User: The target is the DUF1643 domain-containing protein from Pseudomonadota, and the binder is a nanobody, with both chains numbered straight through from the first residue shown.
Target sequence: MADRITRRHSDGGRRSTAVFSRCGVYRYALTREWGQGRRIAFVMLNPSVADHRRNDPTIARCESRARDLGATGYRIVNLFAFRATYPQELRGAADPVGPGNDATIRRAAAWADLVICAWGADGALLDRGAEVARMLRRDGYRLCHFGLTKNGAPRHPLYLPRALQPSFWD
Starting nanobody: QVQLVESGGGLVQPGRSLRLSCAASGYTYTFLVMAWYRQAPGKQRELVASILIDGSTSYADSVKGRFTISRDNGKNTVYLQMNSLKPEDTAVYYCNVSSNRYWGQGTQVTVSS

Folding the sequences together gives this model.
């Protein structure tokens, strides 16, 4: 049962949509589109301060990479929908995943032409990264990344060269 | 409307080769990802091979070294060269583009002695 609010913003030909829980504790999805064409889904760790109007540093990197790949839109979804600046805050949350978040991730994968995972090492919390990867692969989606940590987690985009191309996550 | 048309399936003996093709129409841009899946009777559909727009590929372990995926970006067409075919490769083969959104009707491959 999703108790959700959608916020919208348009600026300079870019249309943005952000889906929050009514209480504001969760951000389930952030979508930005500037044309009809290629779509990219990014599966990240958790939302921070970005919303329908503004980017944070992570979302700015995702947007620039989407544009470099010739996309005309992208959607951010998260292993954990709980809004937090620091990953340690996820450990204190009663439900860091958020009600109905799996369905939101699945809808983003179905919407996209390419699914890129970039949640970093903290995706190991609650085995969540492995759970989501298995769920999406069972549904038949191919997963990509911009690089893996030494323990096999898809790296966060802030720590990677901007010129890196996505690779399949076998 | 996007349409995907597979061709090249058939009945072959073990150890022989087949080449599958899938042509996409109704699109105005080159797909980021093209892929082949297969489904044997009573089994779930499984990913066989994928190819990114830059030519990078990925293969299921069961077909590595035997199958080769390739694409022609100008024609939005993806190919699967299947060498050293085994009875275990018997399945309906499906073309897929755009992650999981568009699918062909499938082409039957039967490997039987």
All structures here, and every effect on binding described, come from a model that predicts structure, not from a laboratory measurement. The first mutant is N100S, in CDR3, which swaps an amide side chain for a small hydroxyl. How does it do?

Expert: It ranks far worse than the starting design, which therefore remains the best design so far. In the start, the binder's Asn100 uses its side chain to hydrogen-bond the backbone of the target's Asp139, and it also rests against the target's Tyr141. With Ser100 the model no longer settles on a reliable placement of the nanobody. A likely reason is size: serine offers much less surface to Tyr141.

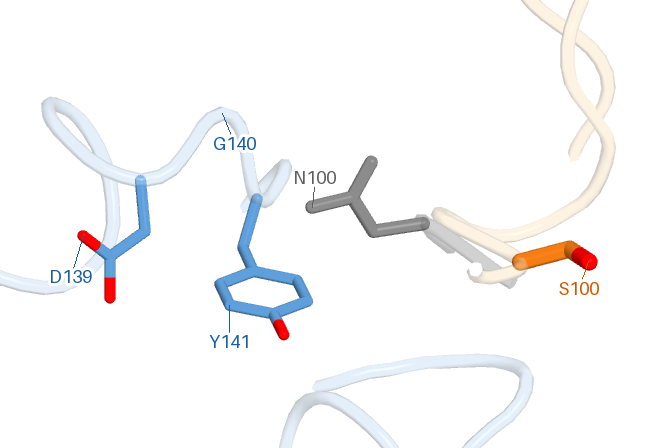
N100S laid onto the earlier design's pose, with the old side chain in gray, the new one in orange and the target's Asp139, Gly140 and Tyr141 in blue. These views use one predicted model apiece and draw its polar contacts as dashes; a bond that most other predictions lack is treated as absent in the text.

User: Next is R101Y, one position along in CDR3. What happens when this arginine becomes a tyrosine?

Expert: The modelled interface deteriorates severely, and the edit is dropped. The binder's Arg101 forms a salt bridge with the target's Asp113 and hydrogen-bonds the backbone of the target's Trp111. It does sit near a like charge, the target's Arg39, but that drawback seems minor beside what it provides. Tyrosine has no positive charge to pair with Asp113, which probably explains much of the damage. No dependable binding arrangement is predicted for the mutant.

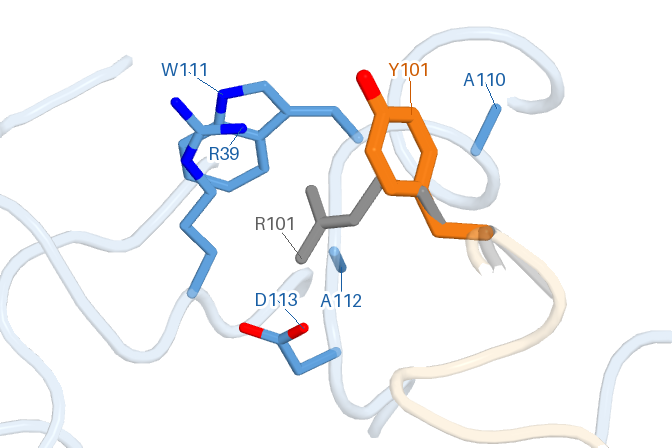
R101Y laid onto the earlier design's pose, near the target's Arg39, Trp111 and Asp113.

User: What about I51P, in CDR2?

Expert: This is a much poorer predicted binder, so the best design so far is unchanged. The contacts alone do not explain it, because the binder's Ile51 only grazes the target's Phe168. Proline is unusually rigid, so the edit may disturb the shape of the CDR2 loop rather than remove a valuable contact. Whatever the cause, the model loses confidence in how the two proteins fit together.

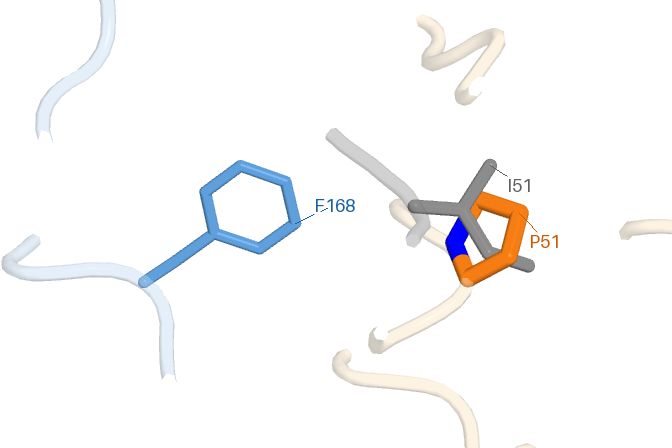
The I51P edit in CDR2, with the target's Phe168.

User: The following mutant carries two edits, Y29N in CDR1 and S50E in CDR2. How does the pair fare?

Expert: Together they are predicted to impair binding badly, and neither is kept. Before the edits, the binder's Tyr29 lies against the target's Gly37 and Arg38, while its Ser50 touches the target's Phe168. Afterwards, neither new residue has a trustworthy placement. Asparagine gives up the broad aromatic ring, and glutamate puts a charge beside an aromatic residue, so either could plausibly hurt. This mutant cannot say which one does.

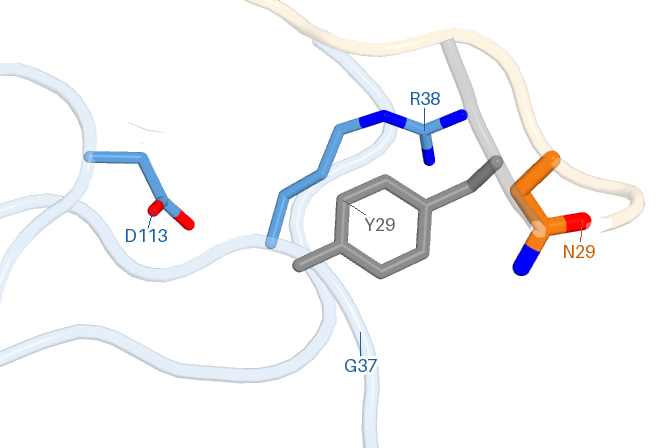
The Y29N edit in CDR1, near the target's Gly37, Arg38 and Asp113.

User: Another pair comes next, S99N and N100L, side by side in CDR3. Does it help or hurt?

Expert: The pair ranks higher, and both edits are carried forward in a new best design so far. The binder's Ser99 had a backbone-to-backbone hydrogen bond with the target's Asp113. Asn99 still touches Asp113, but its side chain now bonds the backbone of the target's Ala109. At position 100 the bond to Asp139's backbone disappears, and Leu100 lies against the target's Gly140 and Tyr141 instead. The binder's Arg101 also gains hydrogen bonds to the backbones of Ala110 and Ala112, while its Ala35 loses contact with the target's Arg142. Leucine's greasy bulk probably suits Tyr141, but the two edits were not separated, so neither earns the credit alone.

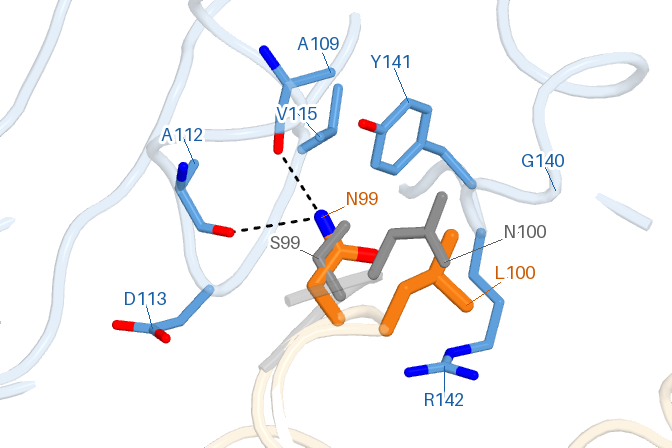
S99N and N100L in CDR3, around the target's Ala109, Asp113, Gly140 and Tyr141.

User: Now Y29F in CDR1, which removes only a hydroxyl group. How much does that matter?

Expert: A great deal, according to the model: the mutant ranks far worse and the edit is not adopted. The binder's Tyr29 contacts the target's Gly37 and Arg38 through packing, and phenylalanine should keep most of that surface. Even so, the predicted placement becomes unreliable. The listed contacts do not account for so large a drop. The missing hydroxyl is the only chemical difference, so it may matter in a way they do not show.

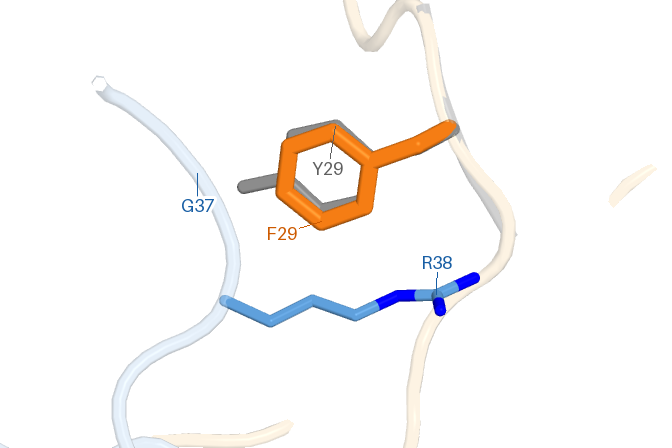
Y29F laid onto the earlier design's pose, beside the target's Gly37 and Arg38.

User: S50Y, in CDR2, replaces a small serine with a large aromatic residue. What is the result?

Expert: The modelled interface is far poorer, and serine stays. Tyr50 still lies against the target's Phe168, as Ser50 did, but its neighbours shift. The binder's Thr30 loses a backbone hydrogen bond to the target's Arg38, Val33 leaves Phe168, and Leu47 swaps Arg142 for Phe168. In return, Ile53 reaches Arg38 and Asn99 bonds the backbone of Arg142. Tyrosine is probably too bulky here, displacing more useful contacts than it brings.

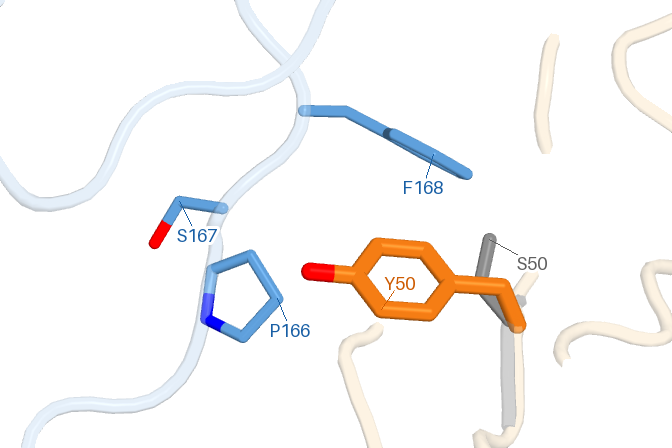
S50Y in CDR2, with the target's Pro166, Ser167 and Phe168.

User: The next mutant is S98G, in CDR3. The edit takes away a side chain altogether. Does the design suffer?

Expert: No, it ranks better, and Gly98 joins the best design so far. That is surprising from the contacts, since the binder's Ser98 hydrogen-bonds the target's Asp113 and Gly98 only skims it. Nothing else in the listed contacts explains the gain. Glycine is the smallest and most flexible residue, so it may let the loop settle more comfortably, though that is a guess.

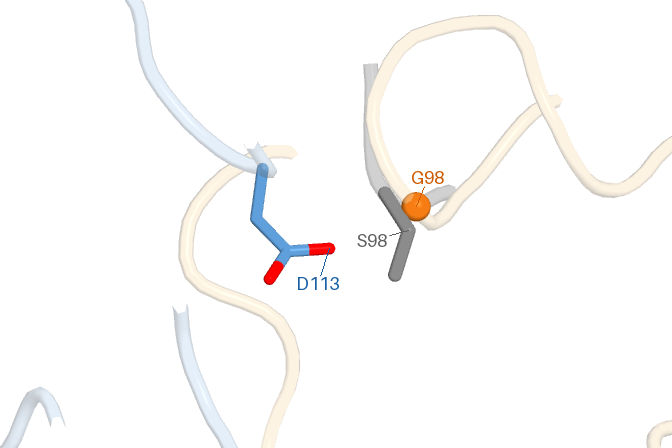
S98G in CDR3, close to the target's Asp113.

User: What do I53L and D54N do together in CDR2?

Expert: Very little: the mutant ranks about level with the best design so far, which stays as it was. Leu53 grazes the target's Arg38 just as Ile53 did. Asp54 was barely in touch with the target's Gln165, whereas Asn54 hydrogen-bonds the backbone of Pro166. The binder's Leu52 also picks up a contact with the target's Cys144. These additions bring no predicted benefit, perhaps because they lie at the margin of the interface.

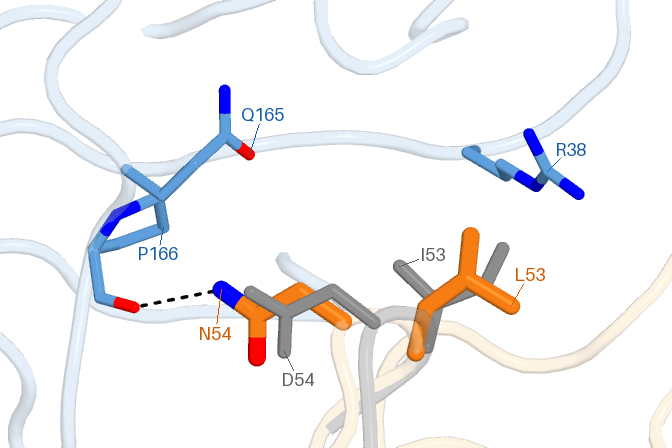
I53L and D54N in CDR2, by the target's Arg38, Gln165 and Pro166.

User: Still in CDR2, what about S56D, which adds a negative charge?

Expert: Its predicted binding is roughly unchanged, and the edit is not carried forward. Ser56 scarcely meets the target's Phe168, while Asp56 hydrogen-bonds that residue's backbone and touches Ser167. The binder's Leu52 gains Cys144 as well. Against this, three links to the target's Arg142 vanish: packing by Val33, a hydrogen bond from Tyr37 and one from the backbone of Asn99. The gains and losses may simply offset each other.

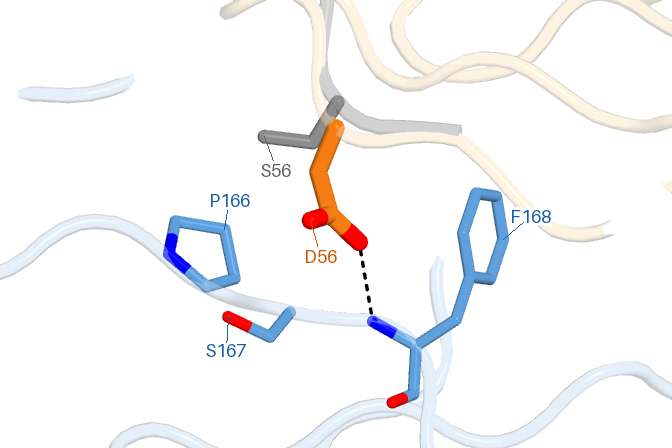
S56D in CDR2, near the target's Pro166, Ser167 and Phe168.

User: Position 29 comes up again with Y29G. What if the side chain is removed entirely?

Expert: The mutant is a poorer predicted binder, so tyrosine remains. In the best design so far, the binder's Tyr29 hydrogen-bonds the backbone of the target's Gly37 and lies over Gly37 and Arg38. Gly29 barely meets Arg38, and the binder's new contact between Leu52 and Cys144 does not make up for it. Losing the whole aromatic side chain is the likely reason. Oddly, the drop is smaller than with Y29F, but that edit was tried before Gly98 was present, so the two are not directly comparable.

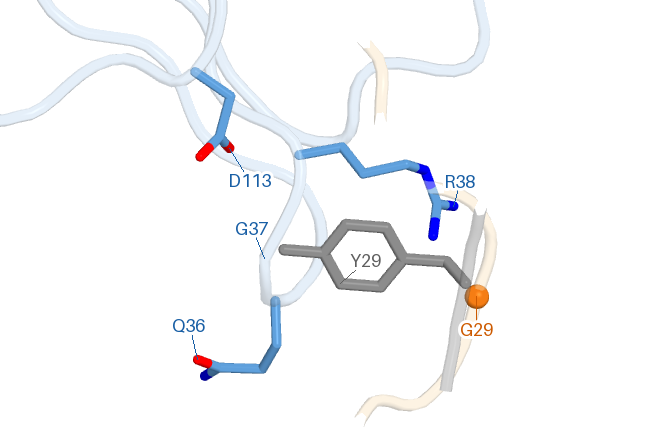
Y29G in CDR1, with the target's Gly37 and Arg38.

User: How about T30S and L32I, two conservative edits made together in CDR1?

Expert: They rank lower as a pair, and neither is retained. Ser30 keeps the backbone hydrogen bond that Thr30 makes to the target's Arg38. Leu32 touches the target's Arg38, Ile40 and Leu114, but Ile32 no longer reaches Ile40. That lost greasy contact may be the cause, although the edits were not tested apart.

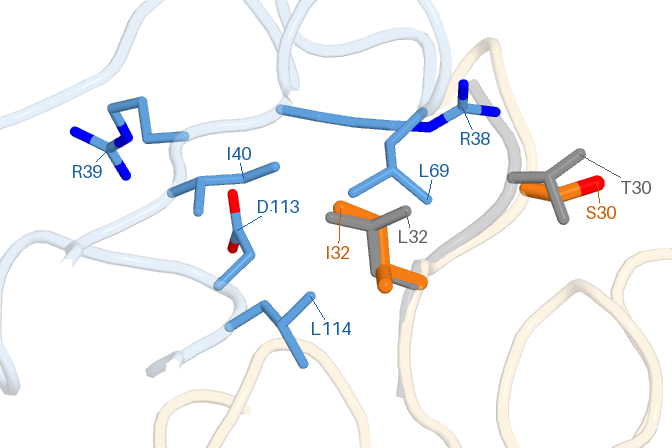
T30S and L32I in CDR1, near the target's Arg38, Ile40 and Leu114.

User: V33L, also in CDR1, makes a greasy side chain slightly larger. Is there any effect?

Expert: The modelled interface improves, and Leu33 enters the best design so far. Like Val33, it touches the target's Arg142 and Phe168. Around it, the binder's Ser50 gains a hydrogen bond to Arg142 and Leu52 reaches Cys144, while Tyr37, Asn96 and the backbone of Asn99 lose their bonds to Arg142. By count of polar links this is no obvious gain, so the benefit may come from leucine's extra greasy surface against Phe168.

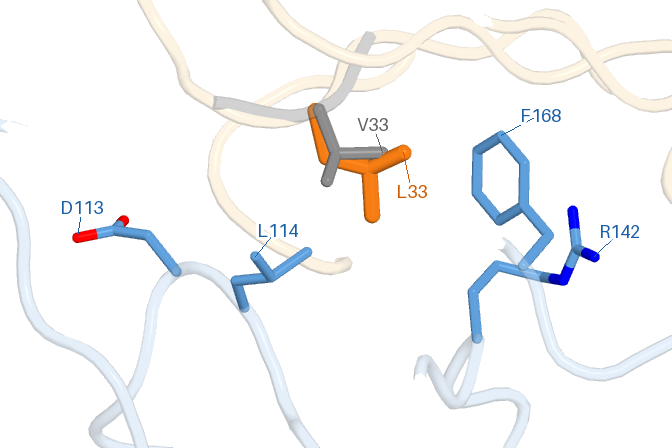
V33L in CDR1, facing the target's Arg142 and Phe168.

User: The next mutant joins S56H in CDR2 with G98A in CDR3. What happens?

Expert: It ranks far worse, and both edits are discarded. Ser56 barely touches the target's Phe168, and Gly98 only brushes Ala112 and Asp113, so little direct contact was at stake. Yet the model cannot place the mutant with confidence. The contacts do not show why, nor which edit is responsible.

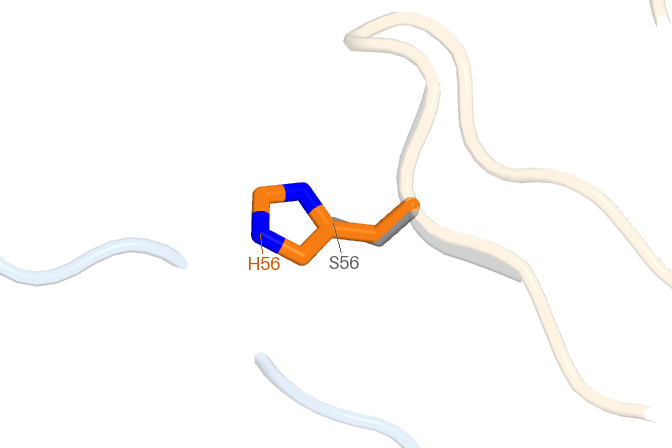
S56H laid onto the earlier design's pose, with no target residue close enough to be drawn.

User: And Y29E in CDR1 together with N99Y in CDR3?

Expert: This pair is predicted to impair binding severely, so the best design so far stands. Glu29 only skims the target's Gly37 and Arg38, where Tyr29 lay firmly. Asn99 had hydrogen-bonded the backbones of Ala109 and Ala112. Tyr99 bonds those of Val115 and Arg142 instead, and touches Leu114 and Val115 as well as Asp113 and Tyr141. The binder's Arg101 loses its bond to Trp111's backbone. Tyr99's added contacts evidently do not rescue the mutant, and the loss of the aromatic ring at 29 may contribute, but the blame cannot be divided.

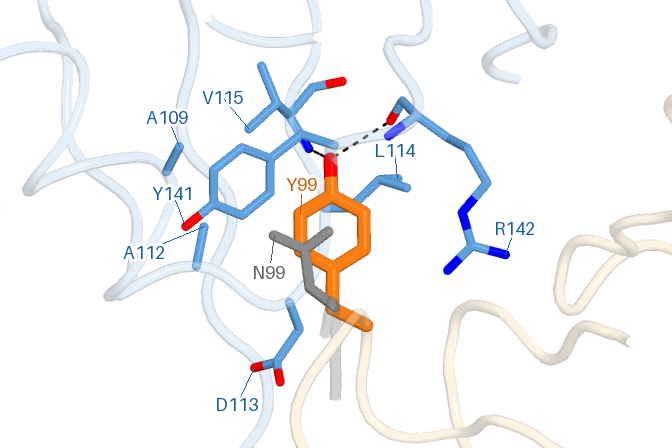
N99Y in CDR3, among the target's Ala109, Ala112, Asp113, Val115 and Tyr141.

User: S50T, in CDR2, keeps the hydroxyl and adds one methyl group. Is that tolerated?

Expert: Not well: the mutant ranks worse, and Ser50 is kept. Ser50 hydrogen-bonds the target's Arg142 and touches Phe168. Thr50 rests against both but no longer makes the hydrogen bond. The extra bulk probably costs that polar link, in line with a tight fit at this position.

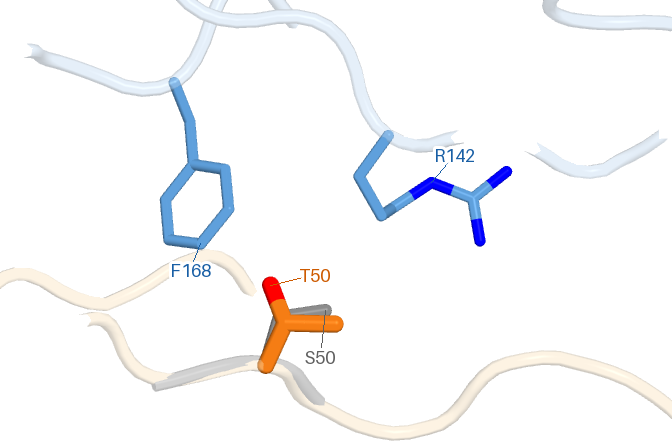
S50T in CDR2, between the target's Arg142 and Phe168.

User: What about L32W in CDR1 with S58Y in CDR2, both much larger side chains?

Expert: The pair is a poorer predicted binder, and neither edit is adopted. Trp32 keeps Leu32's contacts and adds the target's Arg39, Leu69, Ala71 and Asp113, with a hydrogen bond to Leu69's backbone. Tyr58 touches Arg142, Phe168 and Asp170, but the hydrogen bond from Ser58 to Asp170 is gone, as is the one from the binder's Ser50 to Arg142. More surface does not mean a better rank here, and those lost polar links may be part of the reason. The edits remain unseparated.

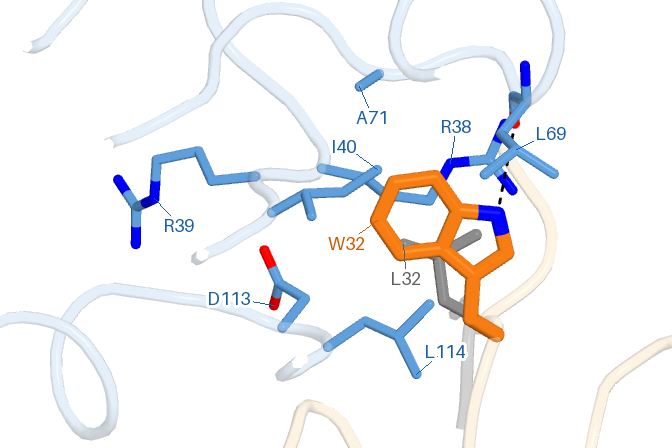
L32W in CDR1, surrounded by the target's Arg38, Ile40, Leu69 and Leu114.

User: Which design comes out on top, then?

Expert: The best overall is the one carrying V33L, S98G, S99N and N100L, and it ranks far better than the start.
Final nanobody: QVQLVESGGGLVQPGRSLRLSCAASGYTYTFLLMAWYRQAPGKQRELVASILIDGSTSYADSVKGRFTISRDNGKNTVYLQMNSLKPEDTAVYYCNVGNLRYWGQGTQVTVSS

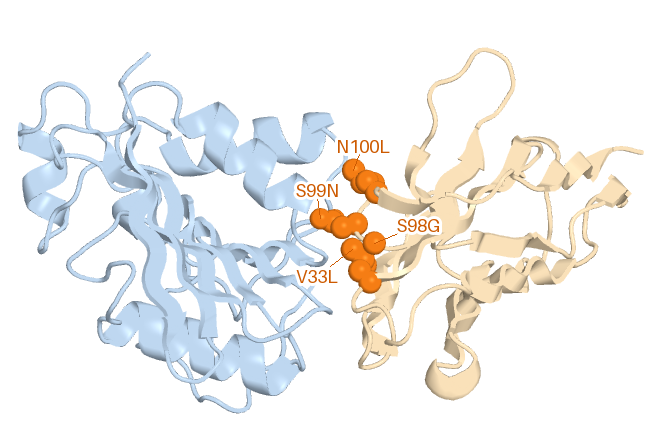
The whole final complex, with the target in pale blue, the binder in pale orange and the side chains that differ from the start as orange spheres.

User: So what does this target want from a binder?

Expert: The predictions favor a CDR3 centred on Arg101, whose positive charge pairs with the target's Asp113 while its side chain bonds nearby backbone. Beside it, they favor Asn99 for polar links and Leu100 for greasy contact with Tyr141, though those two were only tested together. Gly98 is preferred to serine, for reasons the contacts leave open.

In CDR1, Tyr29 is the clear choice over Gly37 and Arg38: both single replacements, phenylalanine and glycine, rank lower, as do the pairs that change it. Leu33 is favored over valine near Phe168. Leu32 seems to suit its greasy pocket, but isoleucine and tryptophan were each tried only alongside another edit.

In CDR2, position 50 calls for a small polar residue. Serine can bond Arg142, while threonine and tyrosine both rank worse. Ser58, which bonds Asp170, also looks worth keeping, with less certainty. The rim is more forgiving: I53L with D54N, and S56D, change little, so new contacts there are a weak guide to improvement.

What the predictions advise against is proline at 51, loss of the charge at 101, and bulk at 50. They also warn against judging an edit by the number of contacts it adds, since several mutants gain contacts and still rank no better.